Variants of a nanobody designed against a STAS domain-containing protein

The target is a STAS domain-containing protein from Sphingobacteriaceae, possibly a single domain of the full protein. Its binding site consists of the helix near the C-terminus, together with a neighbouring loop, a strand and part of a second helix.

Target sequence: MRYTIDKHERYVVIEPLISTLDAAAAAFLKGEFMLRNTSGQRNIVLDLSQVQDICEEGVRMGLLADRLCQGADGMFIITGLTPSVKHILKVAHLDGFFTIVRNLSEAEDLIFGNEIQRDLIGGK

Starting nanobody sequence: QLQLVESGGGLVQAGGSMRLSCAASGSISNYLMGWHRQAPGKQRELVAAIAGGGTYYDDSVKGRFTISRDNTKNTVYLQMNSLKVEDTAVYYCARLDLGRRREYYWGQGTQVTVSS

Predicted complex (target, then binder):
Amino acid sequence: MRYTIDKHERYVVIEPLISTLDAAAAAFLKGEFMLRNTSGQRNIVLDLSQVQDICEEGVRMGLLADRLCQGADGMFIITGLTPSVKHILKVAHLDGFFTIVRNLSEAEDLIFGNEIQRDLIGGK
Amino acid sequence: QLQLVESGGGLVQAGGSMRLSCAASGSISNYLMGWHRQAPGKQRELVAAIAGGGTYYDDSVKGRFTISRDNTKNTVYLQMNSLKVEDTAVYYCARLDLGRRREYYWGQGTQVTVSS
């Protein structure tokens, strides 16, 4: 599967470069999220700006990614939703479940705020 | 519904001081409270935050700015000393909500203008 990974100080951005997030792509991303979680990566941004359609396995992959990031006291954030994928999530009643932002700047604000809060409360 | 109202902004000469206040309509205890700023043509950036007994400052304001809060008044303060022209921005108070969907609640902003 074609994709990019952009590593930042506090998070990574994963961008699938495919128009349809099918079961094979979902399985690949699921493996990638699990690998990063076991490596201690807490914050993942999934950029879906190229994705026009997502299958049921893709939705389940997102739910797994969210659980993994929460378990590491971090954040799973989706950005770049196309209208069609946004509609799919709304029909599935998951648009209020996922953390969805308009752009990377908003994702960084949330991740940084969460990291600071965690450090100030939990870093004793 | 939480409301955050900033006050205390205005015009000040470089080297001067200014104190911002942020009144919250609800509890600020056990939350991250922060001051962000947005200069013309720039992205909004976090300049100071307070949670528990700890504080955070951006490197550009360390030693000059002090964040504090009064939990009994649900109020957060930003004391700004040794102000520079580069500190000119709209300053926003924010609370990071810990609910299911983590998100910031923002105030309307208060303008700070530092003249040379």
């Amino acid at each position: 599967m074609r994709y990019t990974i952009d590593k930042h100080e506090r998070y990574v951005v994963i961008e699938p470069l495919i128009s349809t997030l099918d079961a094979a792509a979902a399985a690949f991303l699921k493996g990638e999220f699990m690998l990063r979680n076991t490596s201690g990566q807490r914050n993942i941004v999934l950029d879906l700006s190229q994705v026009q359609d997502i299958c049921e396995e893709g939705v389940r992959m997102g739910l797994l990614a969210d659980r993994l990031c929460q378990g590491a006291d971090g954040m799973f954030i989706i950005t770049g939703l196309t209208p069609s994928v946004k509609h799919i999530l709304k029909v599935a009643h998951l648009d209020g479940f996922f953390t969805i932002v308009r752009n990377l700047s908003e994702a960084e604000d949330l991740i940084f705020g969460n990291e600071i809060q965690r450090d100030l409360i939990g870093g004793k | 519904q939480l409301q955050l109202v900033e006050s205390g902004g205005g015009l000040v000469q470089a080297g001067g001081s200014m104190r911002l206040s942020c009144a919250a309509s609800g509890s600020i205890s056990n939350y991250l409270m922060g001051w962000h700023r947005q200069a013309p043509g720039k992205q909004r950036e976090l300049v100071a935050a307070i949670a528990g007994g700890g504080t955070y400052y951006d490197d550009s304001v360390k030693g000059r700015f002090t964040i504090s809060r009064d939990n009994t008044k649900n109020t957060v303060y930003l004391q700004m000393n040794s102000l520079k022209v580069e500190d000119t921005a709209v300053y926003y108070c924010a609370r990071l909500d810990l609910g299911r969907r983590r998100e910031y609640y923002w105030g309307q902003g208060t303008q700070v203008t530092v003249s040379s």

All structures and effects on binding described here are computed, not measured. Residues are numbered sequentially along each chain, not by an antibody scheme, and belong to the nanobody unless assigned to the target. Each variant is made from and compared with the best design so far, called the incumbent, and its changes are kept only if it takes that place.

(1) R102E reverses the charge of Arg102 in CDR3, which lies against target Met75 and hydrogen-bonds to target Asn114. Predicted affinity is much lower, and the variant cannot be placed reliably on the target. A carboxylate is probably a poor match for a spot beside nonpolar methionine and near the target's acidic Asp109.

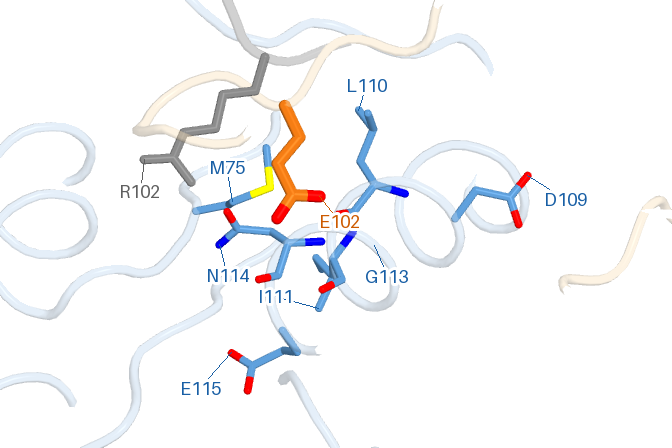
R102E overlaid on the earlier pose, with the old side chain gray, the new one orange and target residues, including Met75, Asp109 and Asn114, blue. Each close-up shows one of several predicted models, with close polar atoms joined by dashes; the discussion ignores those that don't recur across predictions.

(2) T55V, L98G, R100E and R101T are combined. Thr55 in CDR2 grazes target Leu120. In CDR3, Leu98 rests on target Gln117, Arg100 forms a salt bridge with target Asp66 and lies against target Phe97, and Arg101 brushes target Gly96 and Phe98. The variant has lower predicted affinity and an uncertain binding mode. Repulsion between Glu100 and target Asp66 is plausible, although no change is isolated.

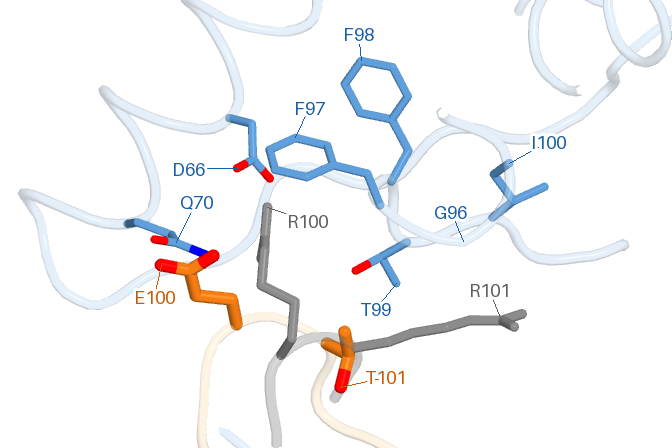
R100E and R101T on the earlier pose, near target Asp66, Gly96, Phe97 and Phe98.

(3) This variant carries A51R, L96I, R100A and R102S. Ala51 in CDR2 touches target Leu120 and Ile121, Leu96 in CDR3 covers target Gly113, and the arginines engage target Asp66, Phe97, Met75 and Asn114. Predicted affinity is far lower, with no dependable pose. Loss of the Arg100 salt bridge may contribute.

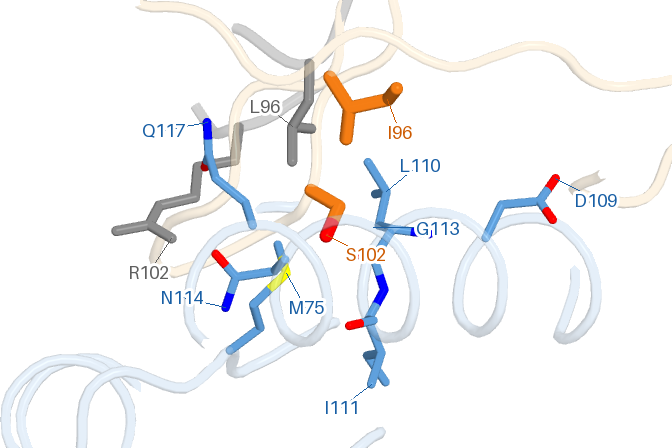
R102S and L96I on the earlier pose, near target Met75, Gly113 and Asn114.

(4) A51K puts a long, charged side chain where alanine meets target Leu120 and Ile121. The result is lower predicted affinity. The new contacts are unresolved, but these aliphatic residues offer no partner for lysine's charge, which may be the cause.

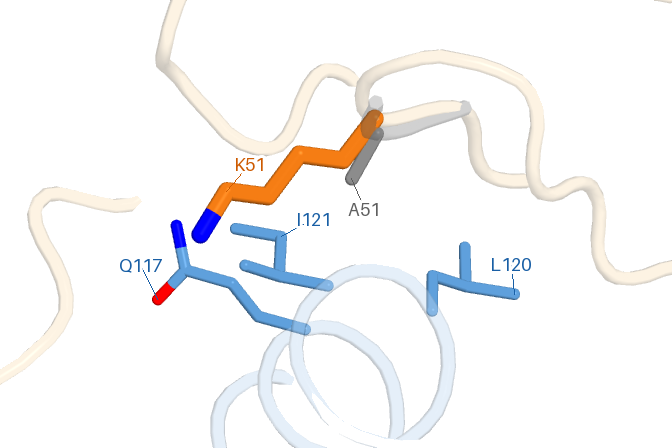
A51K on the earlier pose, beside target Gln117, Leu120 and Ile121.

(5) L98D exchanges the leucine resting on target Gln117 for a short acidic residue. Predicted affinity is higher, and this variant becomes the incumbent. Asp98 makes no steady target contact, but hydrogen bonds appear from the Arg100 backbone to target Gln70 and from Arg101 to the backbone of target Phe98. The benefit therefore seems indirect, perhaps arising from a shift in how CDR3 sits.

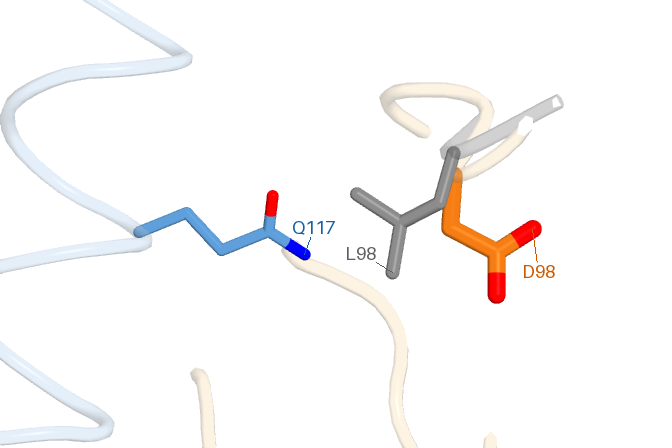
L98D beside target Gln117.

(6) A51Y places an aromatic ring at the alanine that now touches target Leu120. Much lower predicted affinity follows, and the complex is poorly defined. The ring may be hard to accommodate in this sequence background.

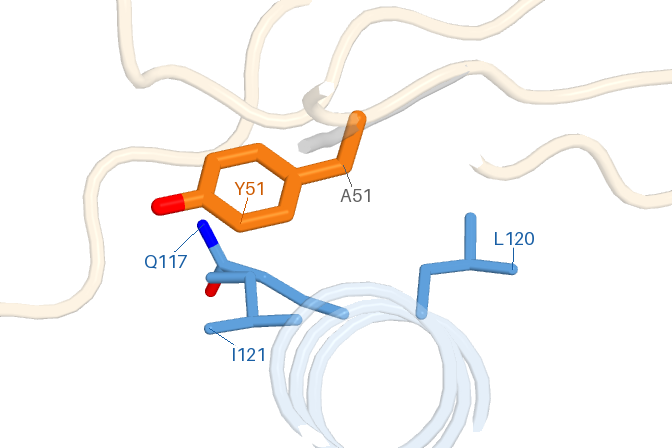
A51Y on the earlier pose, beside target Gln117, Leu120 and Ile121.

(7) L32S, G53E, Y56F and R101Y are made together. Leu32 in CDR1 contacts target Ile116 and Gln117. In CDR2, Gly53 has no steady partner and Tyr56 lies against target Phe112 and Ile116. Arg101 hydrogen-bonds to the backbone of target Gly96 and Phe98. Predicted affinity is far lower, and no reliable pose emerges. Serine may give up nonpolar contact with the helix, and Tyr101 may lose arginine's hold on the loop, but the effects cannot be separated.

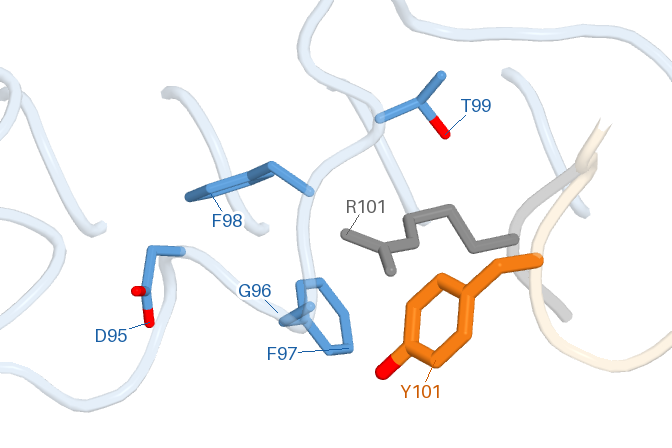
R101Y on the earlier pose, near target Gly96, Phe97 and Phe98.

(8) A49F enlarges a CDR2 alanine that only grazes target Ile116 and Leu120. The variant's predicted affinity is much lower and its placement doubtful. A phenyl ring probably needs more room than this position offers, despite the nonpolar surroundings.

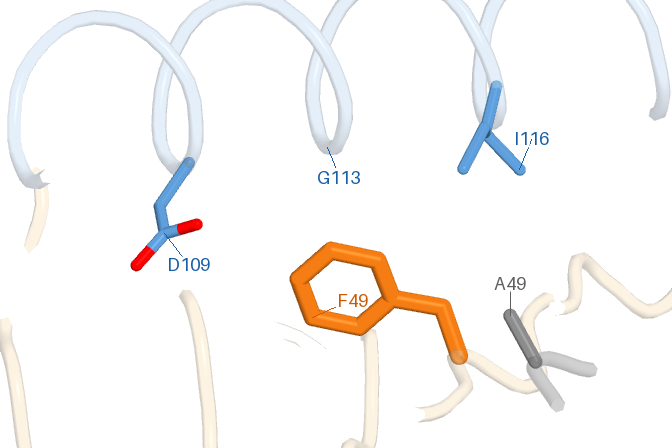
A49F with target Asp109, Gly113 and Ile116.

(9) G53W installs the largest side chain at a glycine with no steady target contact. Predicted affinity is far lower, without a trustworthy pose. Lost contacts do not explain this; the indole may crowd the end of the target helix or distort CDR2.

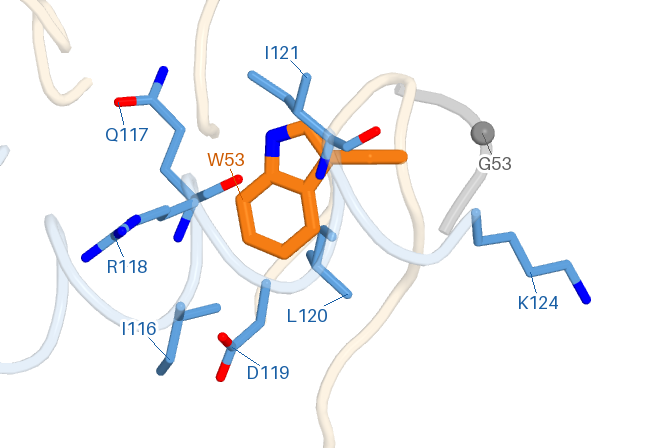
G53W on the earlier pose, near target Gln117, Leu120, Ile121 and Lys124.

(10) L32V, G54N, L96M and Y104N all face the C-terminal helix. Leu32 meets target Ile116 and Gln117, Gly54 brushes target Leu120, and Leu96 covers target Gly113. Tyr104 in CDR3 lies across target Asp109 and Leu110, hydrogen-bonding to the former's backbone. The combination gives much lower predicted affinity and no settled binding mode. The smaller side chains at 32 and 104 may leave the helix less well covered.

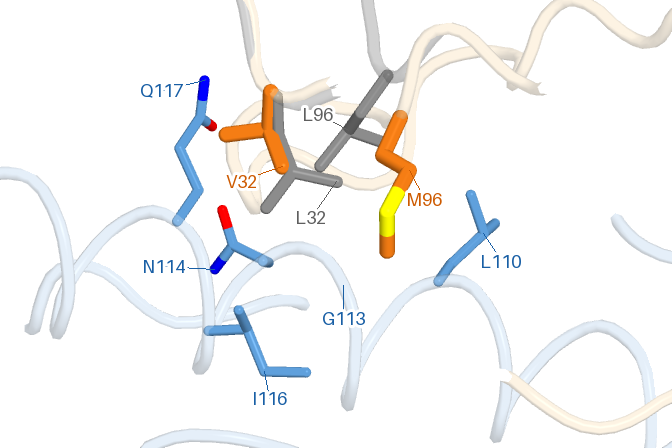
L32V and L96M on the earlier pose, near target Gly113, Ile116 and Gln117.

(11) R100V replaces the arginine that pairs with target Asp66, lies against target Phe97 and hydrogen-bonds to that residue's backbone, while its own backbone bonds to target Gln70. Predicted affinity is much lower. The new contacts are uncertain, but valine can supply neither the charge nor the reach, which suggests that arginine is an anchor here.

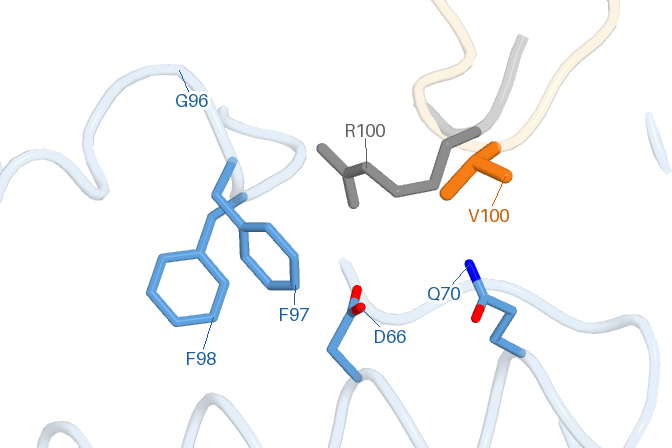
R100V with target Asp66, Gln70 and Phe97.

(12) The changes are L32Y, Y56E, R101P and R102Y. Leu32 and Tyr56 together cover target Phe112, Ile116 and Gln117, and Arg101 bonds to the target loop's backbone. Arg102 touches target Met75 and hydrogen-bonds to target Asn114 and Gln117. Predicted affinity comes out far lower, with the pose unresolved. Possible causes include glutamate's charge against a nonpolar patch and the inability of Pro101 to donate hydrogen bonds.

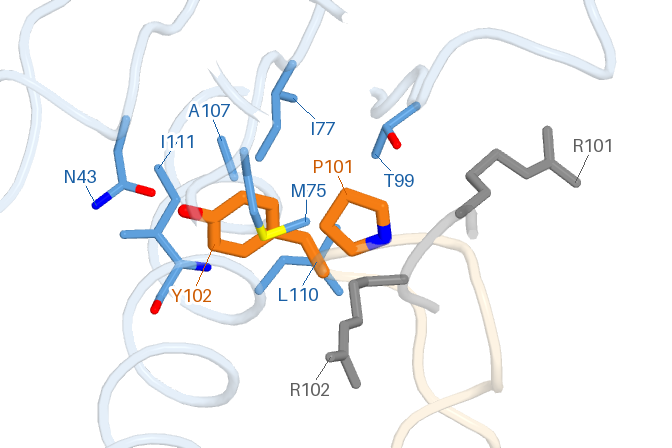
R102Y and R101P on the earlier pose, near target Met75, Thr99 and Leu110.

(13) R102P substitutes a compact ring for the arginine that meets target Met75, Asn114 and Gln117. This variant has higher predicted affinity and becomes the incumbent, carrying L98D with it. Proline keeps the contact with target Met75 but gives up the hydrogen bonds. Elsewhere, framework Arg44 forms a salt bridge with target Asp109, framework Trp106 settles against the same residue, and Asp98 reaches target Gln117. Proline may stiffen CDR3 in a shape that lets the framework approach the helix.

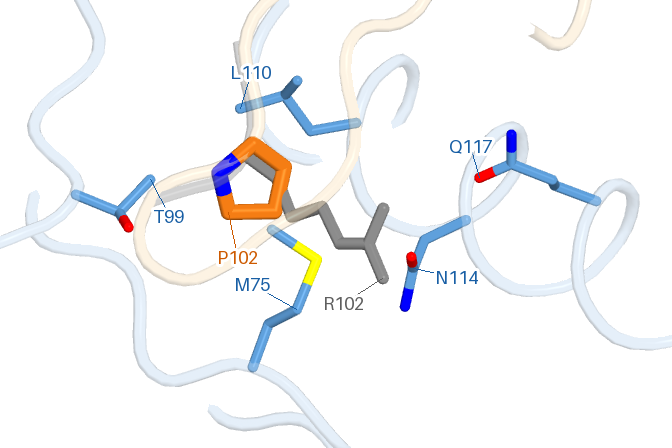
R102P with target Met75, Thr99, Asn114 and Gln117.

(14) R100N, R101N, E103F and Y104M alter much of CDR3. Arg100 engages target Asp66, Gln70 and Phe97, and Arg101 lies along target Gly96, Phe98 and Thr99. Glu103 grazes target Leu110, and Tyr104 rests on target Asp109 and Leu110. Predicted affinity is much lower, and the binding mode is unclear. As in variant 11, removing the charge opposite target Asp66 is a likely contributor.

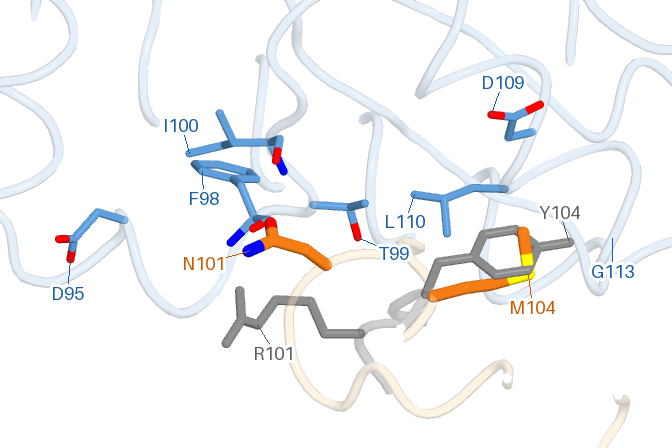
R101N and Y104M on the earlier pose, near target Phe98, Thr99, Asp109 and Leu110.

(15) A51L, G54H, L96T and D98L are combined. Ala51 touches target Leu120, which Gly54 also brushes, while Leu96 covers target Gly113 and Asp98 meets target Gln117. The outcome is far lower predicted affinity, with no reliable placement. Added bulk in CDR2 or a smaller, polar residue at 96 could be responsible.

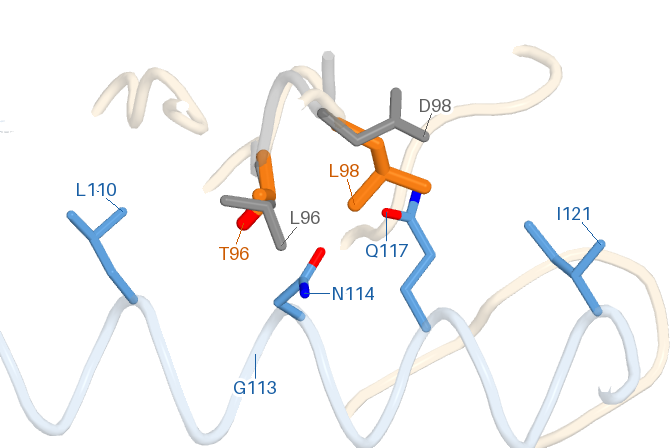
D98L and L96T on the earlier pose, near target Gly113, Asn114 and Gln117.

(16) A51Y is made again, now with Pro102 present and the alanine still against target Leu120. Predicted affinity is much lower and the pose uncertain, as in variant 6. Proline at 102 is apparently not enough to let the ring fit.

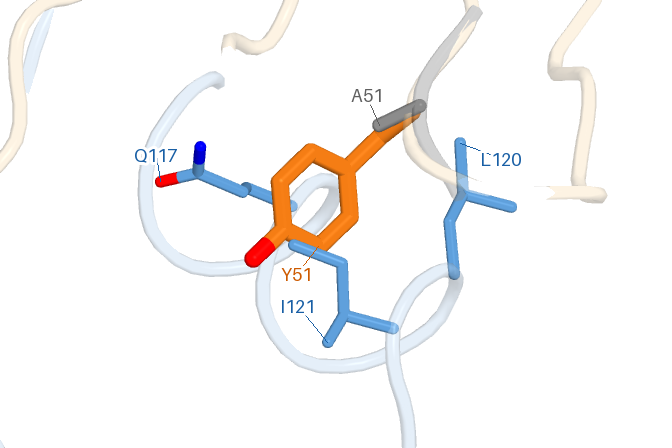
A51Y on the earlier pose, with target Gln117, Leu120 and Ile121.

(17) A51Y is joined by G53S, D98L and E103R. In the incumbent, Ala51 touches target Leu120, Gly53 has no steady partner, Asp98 meets target Gln117 and Glu103 grazes target Leu110. Predicted affinity is higher, and the variant becomes the incumbent, retaining Pro102 and restoring leucine at 98. Tyr51 spreads over target Gln117, Leu120 and Ile121, and Leu98 contacts target Asn114 and Gln117, while Ser53 and Arg103 make little or no contact. Leu32 gains target Gly113, and Tyr104 regains its bond to the backbone of target Asp109. Meanwhile, Arg100 loses its bond to target Gln70, and Arg101 leaves target Phe98 and Thr99. Broader coverage of the helix may outweigh these losses. Since A51Y alone gives much lower predicted affinity, the gain depends on at least one accompanying change, though which is unknown.

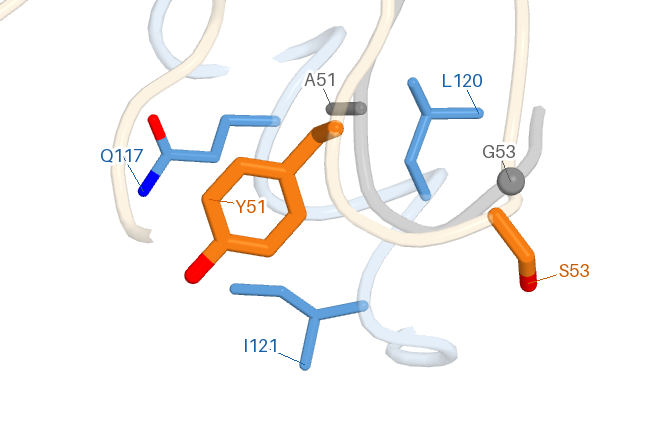
A51Y and G53S with target Gln117, Leu120 and Ile121.

(18) Y104K replaces the tyrosine that lies across target Asp109 and Leu110 and bonds to the former's backbone. Predicted affinity is lower. Lysine only skims these residues, suggesting that a broad ring with a hydroxyl suits this spot better than a charge complementary to the aspartate.

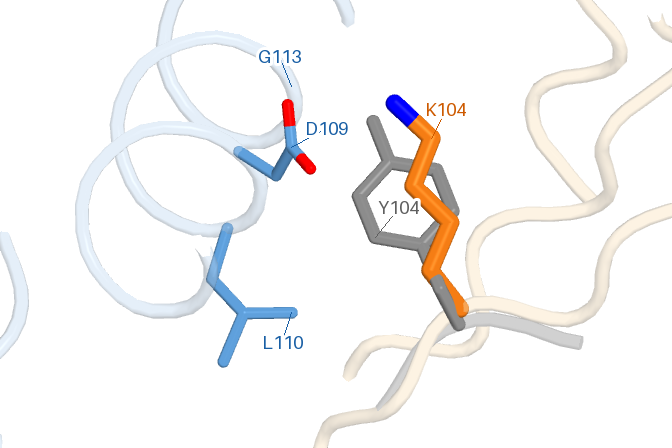
Y104K with target Asp109, Leu110 and Gly113.

The best design overall is variant 17, which differs from the start by A51Y, G53S, R102P and E103R. Its predicted affinity is much higher than the starting nanobody's, and its interface is modelled with moderate confidence.

Final nanobody sequence: QLQLVESGGGLVQAGGSMRLSCAASGSISNYLMGWHRQAPGKQRELVAAIYGSGTYYDDSVKGRFTISRDNTKNTVYLQMNSLKVEDTAVYYCARLDLGRRPRYYWGQGTQVTVSS

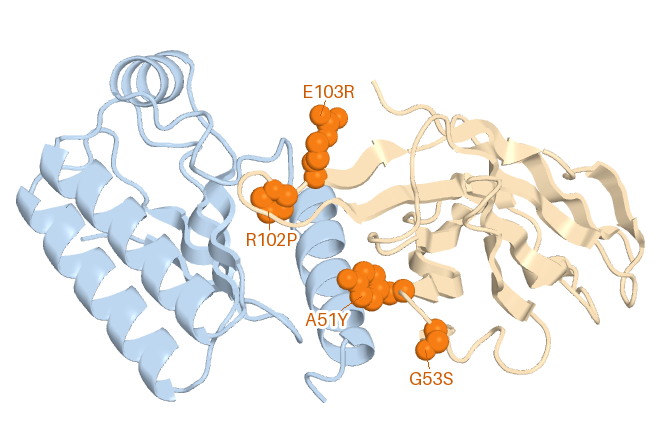
The final complex, with the target pale blue, the nanobody pale orange and side chains that differ from the start as orange spheres.

The predictions favor a binder that covers the target's C-terminal helix with nonpolar and aromatic side chains. Leu32, Leu46, Tyr56, Leu96 and Leu98 line the stretch from target Phe112 to Gln117, although their individual contributions are not established and aspartate is preferred at 98 in the starting background. At target Asp109 and Leu110, tyrosine is favored over lysine at position 104, with Arg44 and Trp106 alongside. Away from the helix, the predictions favor arginine at 100 opposite target Asp66 and a compact proline at 102 against target Met75, while Arg101 supplies a hydrogen bond to the target loop's backbone.

They disfavor glutamate at 102, removal of Arg100, lysine at 51 or 104, and large aromatic residues at 49 or 53. Tyrosine at 51 extends coverage over target Gln117, Leu120 and Ile121, but it is favored only in the combination with Ser53, Leu98 and Arg103, so these residues are best treated as a set.